Biochemist: The target is a DUF4911 domain-containing protein from a Deltaproteobacteria bacterium.

Target sequence: MTNPATTASEASPPRLFVLDDDKPHDVFDVLGAIDGNGAIVRVRSPFLFEIGEELSIRIEQDGVSSDAIARVRAHIGPNDSRITELEISERTEPRAIEG

Starting minibinder: SKKEVDAMLEYAIAKVKRLQKQLKDLEKIVKASKNKNKAKHLRKIKRMQRRANRIAINLKEAKKNDDAKEDDLDLTLRLLNFIEKEIKSIAADQ

The predicted pose of the binder on its target:
């Protein structure tokens, strides 16, 4: 349980993992959400995924984990942008990360 | 440095080419197999081939445009390592 006074000024960005056969793979650097609900997330992506591609993902943030579907919505920037927007849907109920 | 990034780029290009060949060879082995996991393994191989092919195209474009960045190459190498682990896992189950 986190004391709000000790963490009030900052929240950790989420970590996103691609799931393949339920194994998480750390292949994104998450830059942040562009909406208040976290339904659209920006990541650095080295041209791996096509627009419209759906990925099974695991989201870890603030000591909890959930699984979801990420759809590649857009690649951002001129030419060969390294930023990808992921649309998050079908989130499972969060579960505590075992520690 | 530019020299280190260029070396990373060439290493990644060489690695993805090797993995593409390994996936093609592994696909032949799994297609001929009587393993109970054949269908599952073939789906994984096809998925990894698509990702490897995309990586190969993107690395070629980055080289052509001289715009490869260290952080992007690091992410790419992490995914190539993932593909390599999957190849080894499938091969070990044969």
């Amino acid at each position: 349980m986190t004391n709000p006074a000790t963490t009030a000024s900052e929240a950790s960005p989420p970590r996103l993992f691609v799931l393949d056969d339920d194994k998480p793979h750390d292949v994104f650097d998450v830059l942040g959400a562009i909406d208040g609900n976290g339904a659209i997330v920006r990541v650095r992506s080295p041209f791996l995924f096509e627009i419209g591609e759906e990925l099974s993902i695991r989201i870890e943030q603030d000591g909890v984990s959930s699984d979801a579907i990420a759809r590649v919505r857009a690649h951002i920037g001129p030419n060969d942008s390294r930023i990808t927007e992921l649309e998050i849907s079908e989130r499972t109920e969060p579960r505590a990360i075992e520690g | 440095s530019k020299k280190e990034v260029d070396a990373m780029l060439e290493y990644a290009i060489a690695k993805v080419k090797r993995l593409q060949k390994q996936l093609k060879d592994l696909e032949k082995i799994v297609k001929a197999s009587k393993n109970k996991n054949k269908a599952k393994h073939l789906r994984k191989i096809k998925r990894m081939q698509r990702r490897a092919n995309r990586i190969a195209i993107n690395l070629k474009e980055a080289k052509k445009n001289d715009d490869a960045k260290e952080d992007d190459l690091d992410l790419t190498l992490r995914l190539l390592n993932f593909i390599e682990k999957e190849i080894k896992s499938i091969a070990a189950d044969q």

Structural biologist: All structures and binding effects discussed here are computed, not measured.

Biochemist: What does the substitution R54K do?

Structural biologist: Binder Arg54, on helix 2, lies against target Phe49 and Glu50 and hydrogen-bonds to the Phe49 backbone. The candidate is predicted to bind more tightly and becomes the incumbent. Lys54 rests on target Leu48 instead, while binder Lys44 gains a salt bridge to target Asp20, which binder Glu86 now touches. The shorter side chain may let the helices settle differently.

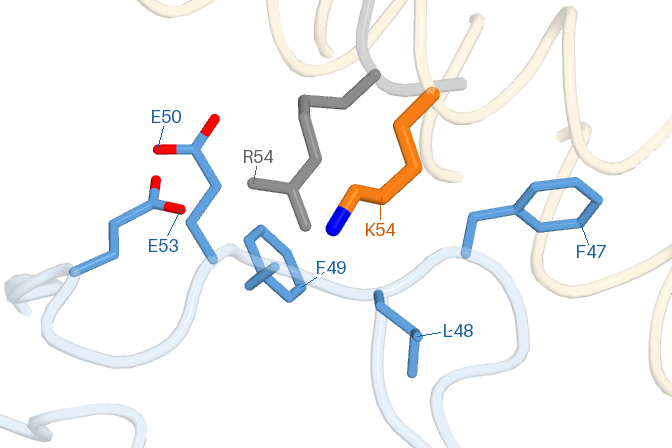
R54K, with the old side chain gray, the new one orange, and target residues including Leu48, Phe49 and Glu50 blue. Each close-up shows one of several predicted models, with close polar atoms joined by dashes; some don't hold up in repeat predictions, and the text doesn't count them.

Biochemist: How does F82S fare?

Structural biologist: Binder Phe82, on helix 3, covers target Val18, Asp20, His25 and Val27. Serine is predicted to be deleterious. The candidate cannot be placed reliably, but a small polar group would probably leave those valines uncovered.

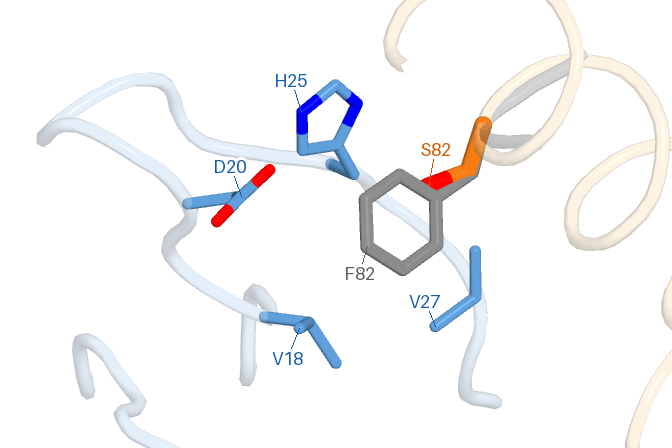
F82S laid onto the incumbent's pose, beside target Val18, Asp20, His25 and Val27.

Biochemist: And L75K+R78T?

Structural biologist: On binder helix 3, Leu75 nestles among target Phe28, Asp29, Arg44 and Pro46. Binder Arg78 forms salt bridges with target Asp26 and Asp29 and a hydrogen bond to the Asp26 backbone. This pair is predicted to bind far more weakly, and no trustworthy arrangement emerges. Lysine would bring positive charge near target Arg44, and threonine cannot form salt bridges, so either could be responsible.

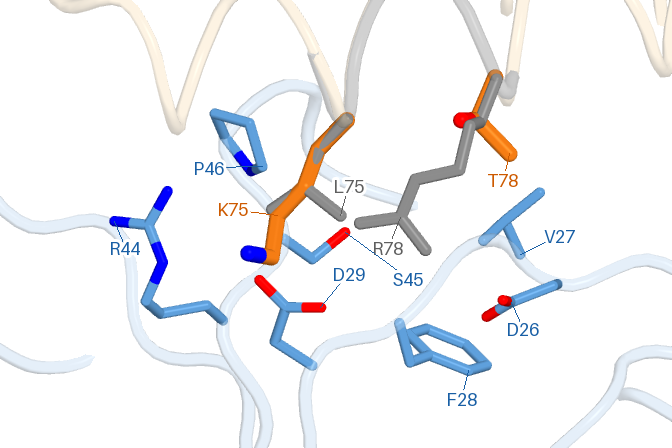
L75K+R78T overlaid on the incumbent's pose, near target Asp26, Asp29, Arg44 and Pro46.

Biochemist: What about R78N by itself?

Structural biologist: It replaces the same arginine, which spans target Asp26 and Asp29, and is predicted to be strongly deleterious. Its contacts are uncertain. Asparagine can donate hydrogen bonds, but it lacks the reach and charge that this acidic patch seems to need.

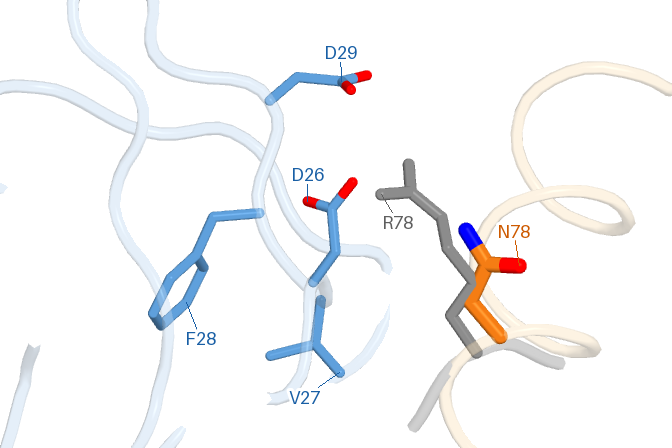
R78N with target Asp26, Val27, Phe28 and Asp29.

Biochemist: What happens with K54L+R78Y?

Structural biologist: Binder Lys54 touches target Leu48, while binder Arg78 holds the aspartates. The candidate is predicted to bind much more weakly, and its position is unresolved. Losing the arginine's charge could be enough to explain that, so leucine at 54 cannot be judged separately.

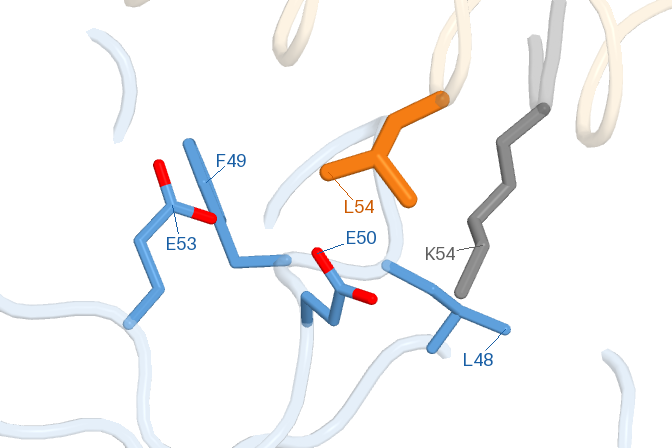
K54L near target Leu48, Phe49, Glu50 and Glu53.

Biochemist: What is the effect of R51K?

Structural biologist: Binder Arg51, on helix 2, leans on target Phe49 and forms a salt bridge with target Glu53. Lysine is predicted to be deleterious despite keeping the charge. There is no dependable model of the complex, but arginine's flat guanidinium group may be better at meeting a ring and a carboxylate together.

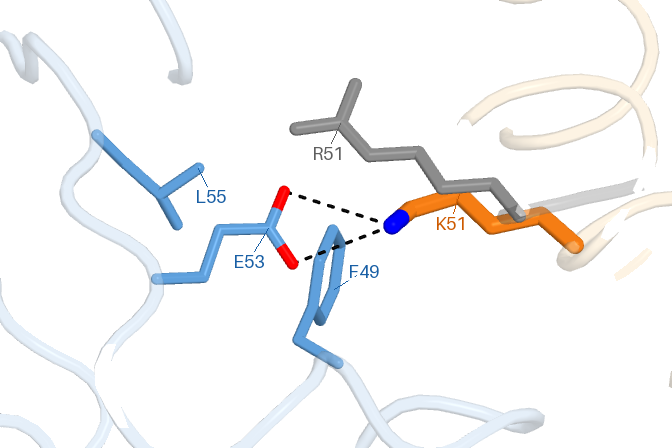
R51K beside target Phe49, Glu53 and Leu55.

Biochemist: How about I55L+R78K?

Structural biologist: Binder Ile55, on helix 2, contacts target Phe47, and binder Arg78 engages target Asp26 and Asp29. The combination is predicted to bind more weakly, so the incumbent still carries only R54K. With the docking uncertain, contacts cannot say which substitution is responsible.

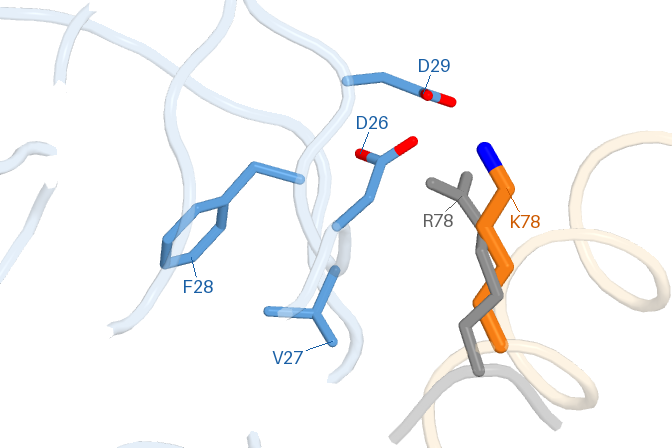
R78K near target Asp26 and Asp29.

Biochemist: And I55L+N58L?

Structural biologist: Binder Ile55 sits against target Phe47, and Asn58, a turn further along, only grazes target Pro46, Phe47, Leu48 and Arg82. Together the substitutions are predicted to be beneficial, and both are kept. Leu55 meets target Leu48, while Leu58 just brushes Pro46. Binder Arg51 also gains contact with Leu48, and binder Asp72 a salt bridge to target Arg82. Leucine favors helices and may suit this nonpolar loop, though neither substitution earns the credit alone.

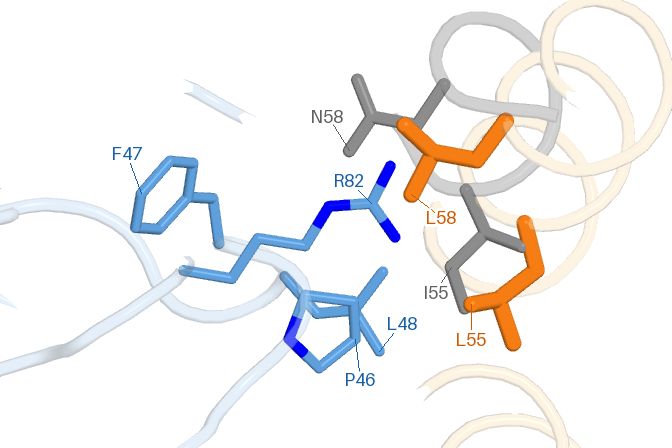
I55L+N58L with target Pro46, Phe47, Leu48 and Arg82.

Biochemist: What does D72Y do?

Structural biologist: Binder Asp72, on helix 3, makes salt bridges with target Arg44 and Arg82. With tyrosine there, the candidate is predicted to bind more weakly. Tyr72 touches target Arg44 and Ser81 and hydrogen-bonds to the Arg82 backbone, while binder Phe82 loses target Val18. The new contacts apparently cannot replace a negative charge between two arginines.

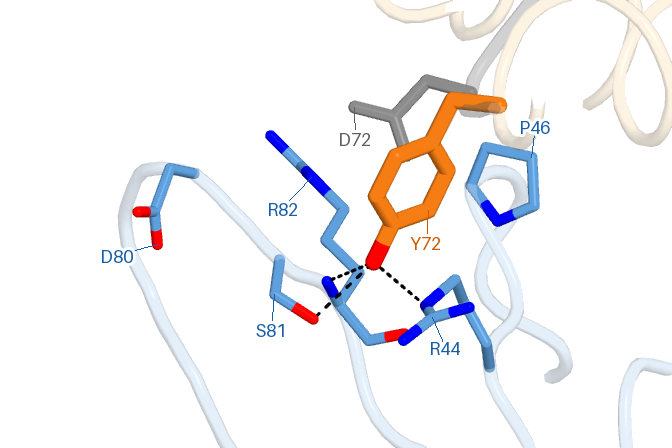
D72Y beside target Arg44, Ser81 and Arg82.

Biochemist: How does K40F+S89A compare?

Structural biologist: Binder Lys40, on helix 2, pairs with target Asp21, whereas binder Ser89, on helix 3, has no consistent partner. The candidate is predicted to bind far more weakly and finds no convincing placement. Trading a salt bridge for a ring beside an acidic loop is a plausible cause, although S89A may contribute.

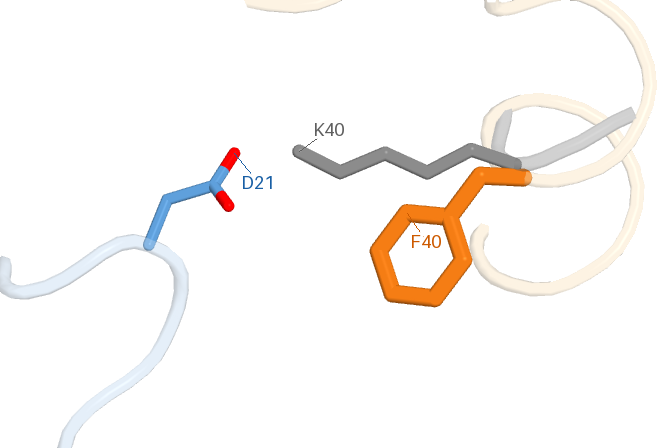
K40F superimposed on the incumbent's pose, with target Asp21.

Biochemist: What about R78K alone?

Structural biologist: Binder Arg78 lies along target Asp26, hydrogen-bonds to its backbone, and pairs with both Asp26 and Asp29. The substitution is predicted to be deleterious. Lysine keeps the packing and salt bridges but loses the backbone hydrogen bond, suggesting that arginine's geometry matters as well as its charge.

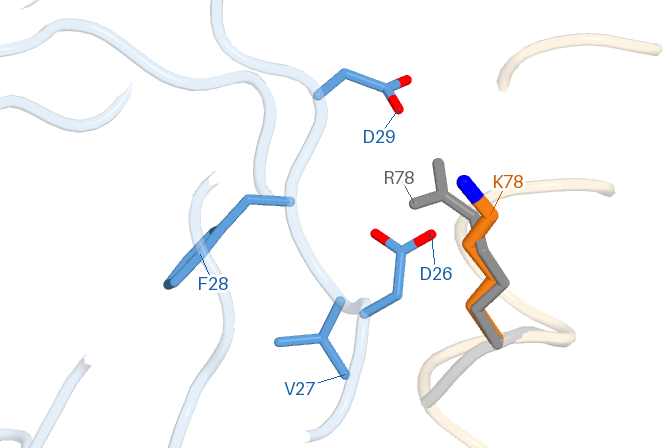
R78K with target Asp26, Val27, Phe28 and Asp29.

Biochemist: And R51I?

Structural biologist: Binder Arg51 now covers target Leu48 and Phe49 while pairing with Glu53. This candidate is predicted to bind more weakly. Isoleucine retains only Leu48; binder Leu79 also loses target Phe49, and binder Phe82 loses target Val18. A short, branched hydrocarbon probably cannot span the site, and it offers Glu53 no polar partner.

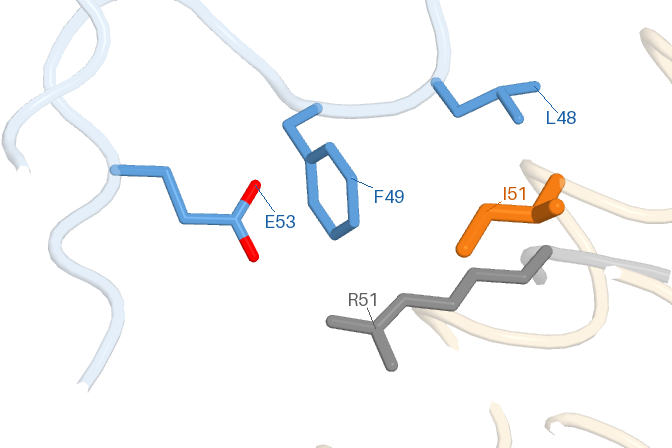
R51I near target Leu48, Phe49 and Glu53.

Biochemist: What happens with D71R?

Structural biologist: Binder Asp71, on helix 3, hydrogen-bonds through its backbone to target Arg44. The charge reversal is predicted to be neutral, and the incumbent stays. Arg71 lies against Arg44, bringing like charges together, and binder Asp72 loses its salt bridge to that residue. Added packing might compensate, but the contacts do not clearly explain the tolerance.

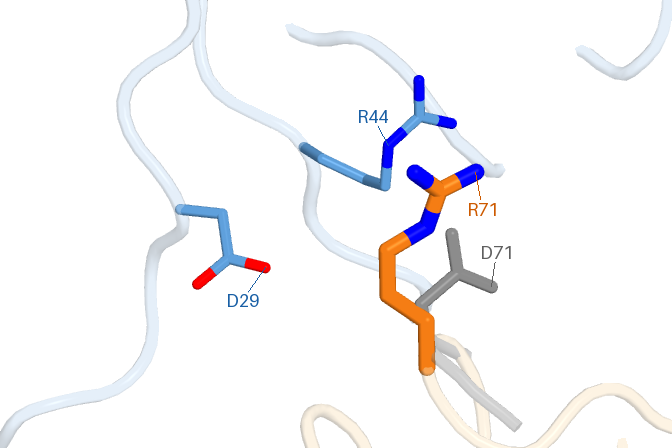
D71R beside target Asp29 and Arg44.

Biochemist: How does K69Y+F82N fare?

Structural biologist: Lys69, in a binder loop, makes no lasting target contact, while binder Phe82 spreads over target Val18, Asp20, His25 and Val27. The pair is predicted to be strongly deleterious, leaving the binding geometry undefined. As with F82S, losing the ring is a likely cause, though K69Y could add to the cost.

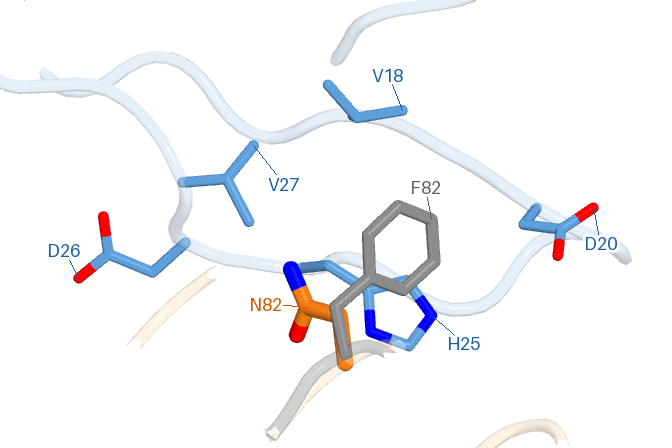
F82N laid onto the incumbent's pose, near target Val18, Asp20, His25 and Val27.

Biochemist: What about R51Y+L79F?

Structural biologist: Binder Arg51 contacts target Leu48, Phe49 and Glu53. Binder Leu79, on helix 3, sits among target Val27, Pro46, Leu48 and Phe49. The candidate is predicted to bind far more tightly and takes over as incumbent.

Tyr51 presses against target Phe47, Phe49 and Glu53 and hydrogen-bonds to that glutamate, while Phe79 meets target Val27, Pro46, Phe47 and Phe49. Binder Lys54 and Leu55 leave target Leu48, with Leu55 moving to Phe47. Binder Arg47 gains a hydrogen bond to the backbone of target Glu54, and binder Asp72 loses its salt bridge to target Arg82. An aromatic cluster that preserves a polar link to Glu53 probably explains the gain, but the credit belongs to the pair.

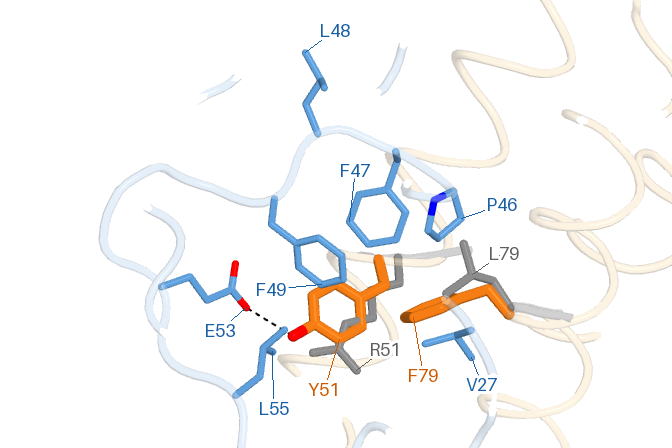
R51Y+L79F among target Val27, Pro46, Phe47, Phe49 and Glu53.

Biochemist: And R47I+K54F?

Structural biologist: Binder Arg47, on helix 2, pairs with target Glu53 and bonds to the Glu54 backbone. Binder Lys54 now touches target Phe47, hydrogen-bonds to the Leu48 backbone and forms a salt bridge with Glu50. Replacing both is predicted to be strongly deleterious. Ile47 has no stable partner, and Phe54 keeps only the contact with target Phe47. This acidic edge appears to need positively charged hydrogen-bond donors, though the two losses cannot be weighed separately.

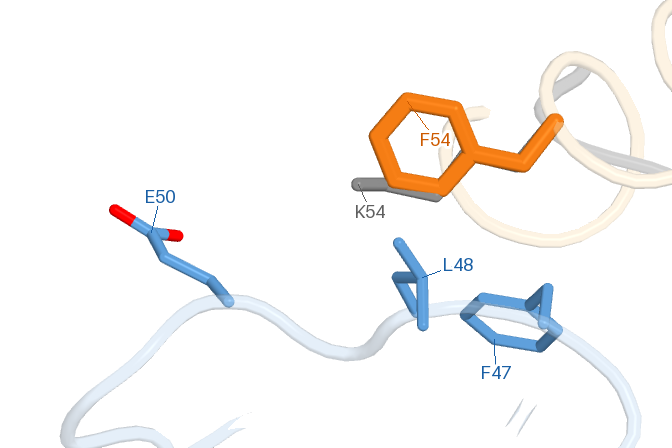
K54F with target Phe47, Leu48 and Glu50.

Biochemist: What does E86V do?

Structural biologist: Binder Glu86, on helix 3, sits against target Asp20, putting two negative charges close together. Valine is predicted to be beneficial and is kept. It still touches Asp20, so relief of repulsion is the likely reason.

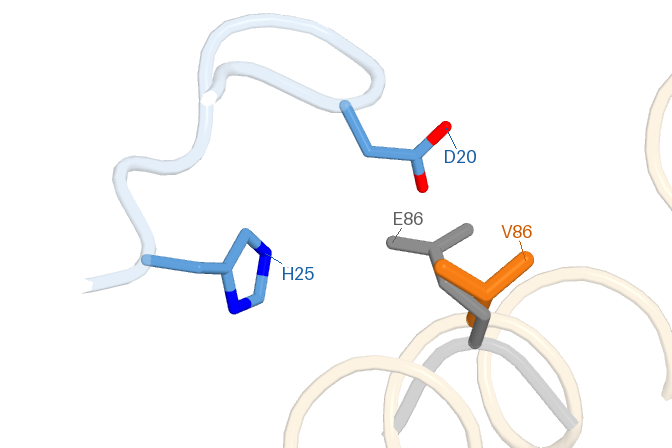
E86V beside target Asp20 and His25.

Biochemist: Which candidate is best overall?

Structural biologist: The incumbent, carrying R51Y+R54K+I55L+N58L+L79F+E86V. It is predicted to bind far more tightly than the starting design, with a confidently modelled interface.

Its sequence: SKKEVDAMLEYAIAKVKRLQKQLKDLEKIVKASKNKNKAKHLRKIKRMQRYANKLAILLKEAKKNDDAKEDDLDLTLRFLNFIEKVIKSIAADQ

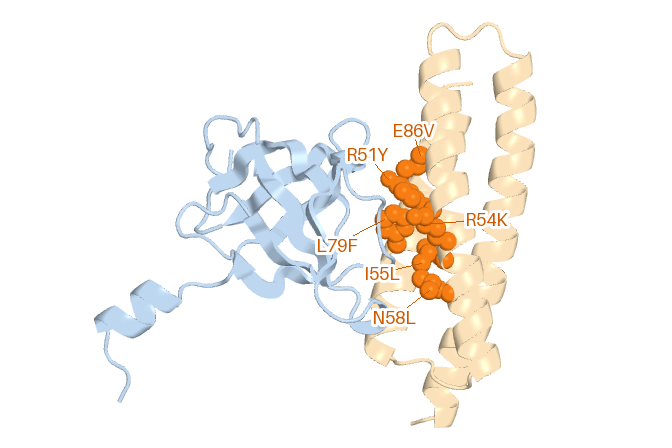
The whole final complex, with the target pale blue, the binder pale orange, and side chains that differ from the start as orange spheres.

Biochemist: So what does this target want from a binder?

Structural biologist: The predictions favor a nonpolar, aromatic center. Binder Tyr51 and Phe79 gather around target Phe47 and Phe49, binder leucines 55, 58 and 75 line the stretch around target Pro46 and Phe47, and binder Phe82 covers target Val18, His25 and Val27.

Around that center, they favor complementary charges: binder Arg78 for target Asp26 and Asp29, binder Asp72 near target Arg44 and Arg82, and binder Lys40 and Lys44 toward target Asp20 and Asp21. Binder Arg47 and Lys54 suit the edge bearing target Glu50 and Glu53, and uncharged valine suits binder position 86.

On the binder, they argue against small polar residues at 82, replacing Arg78 even with lysine, and an acid at 86. They also disfavor losing the polar link from position 51 to target Glu53, or trading the rim's salt bridges for nonpolar bulk alone.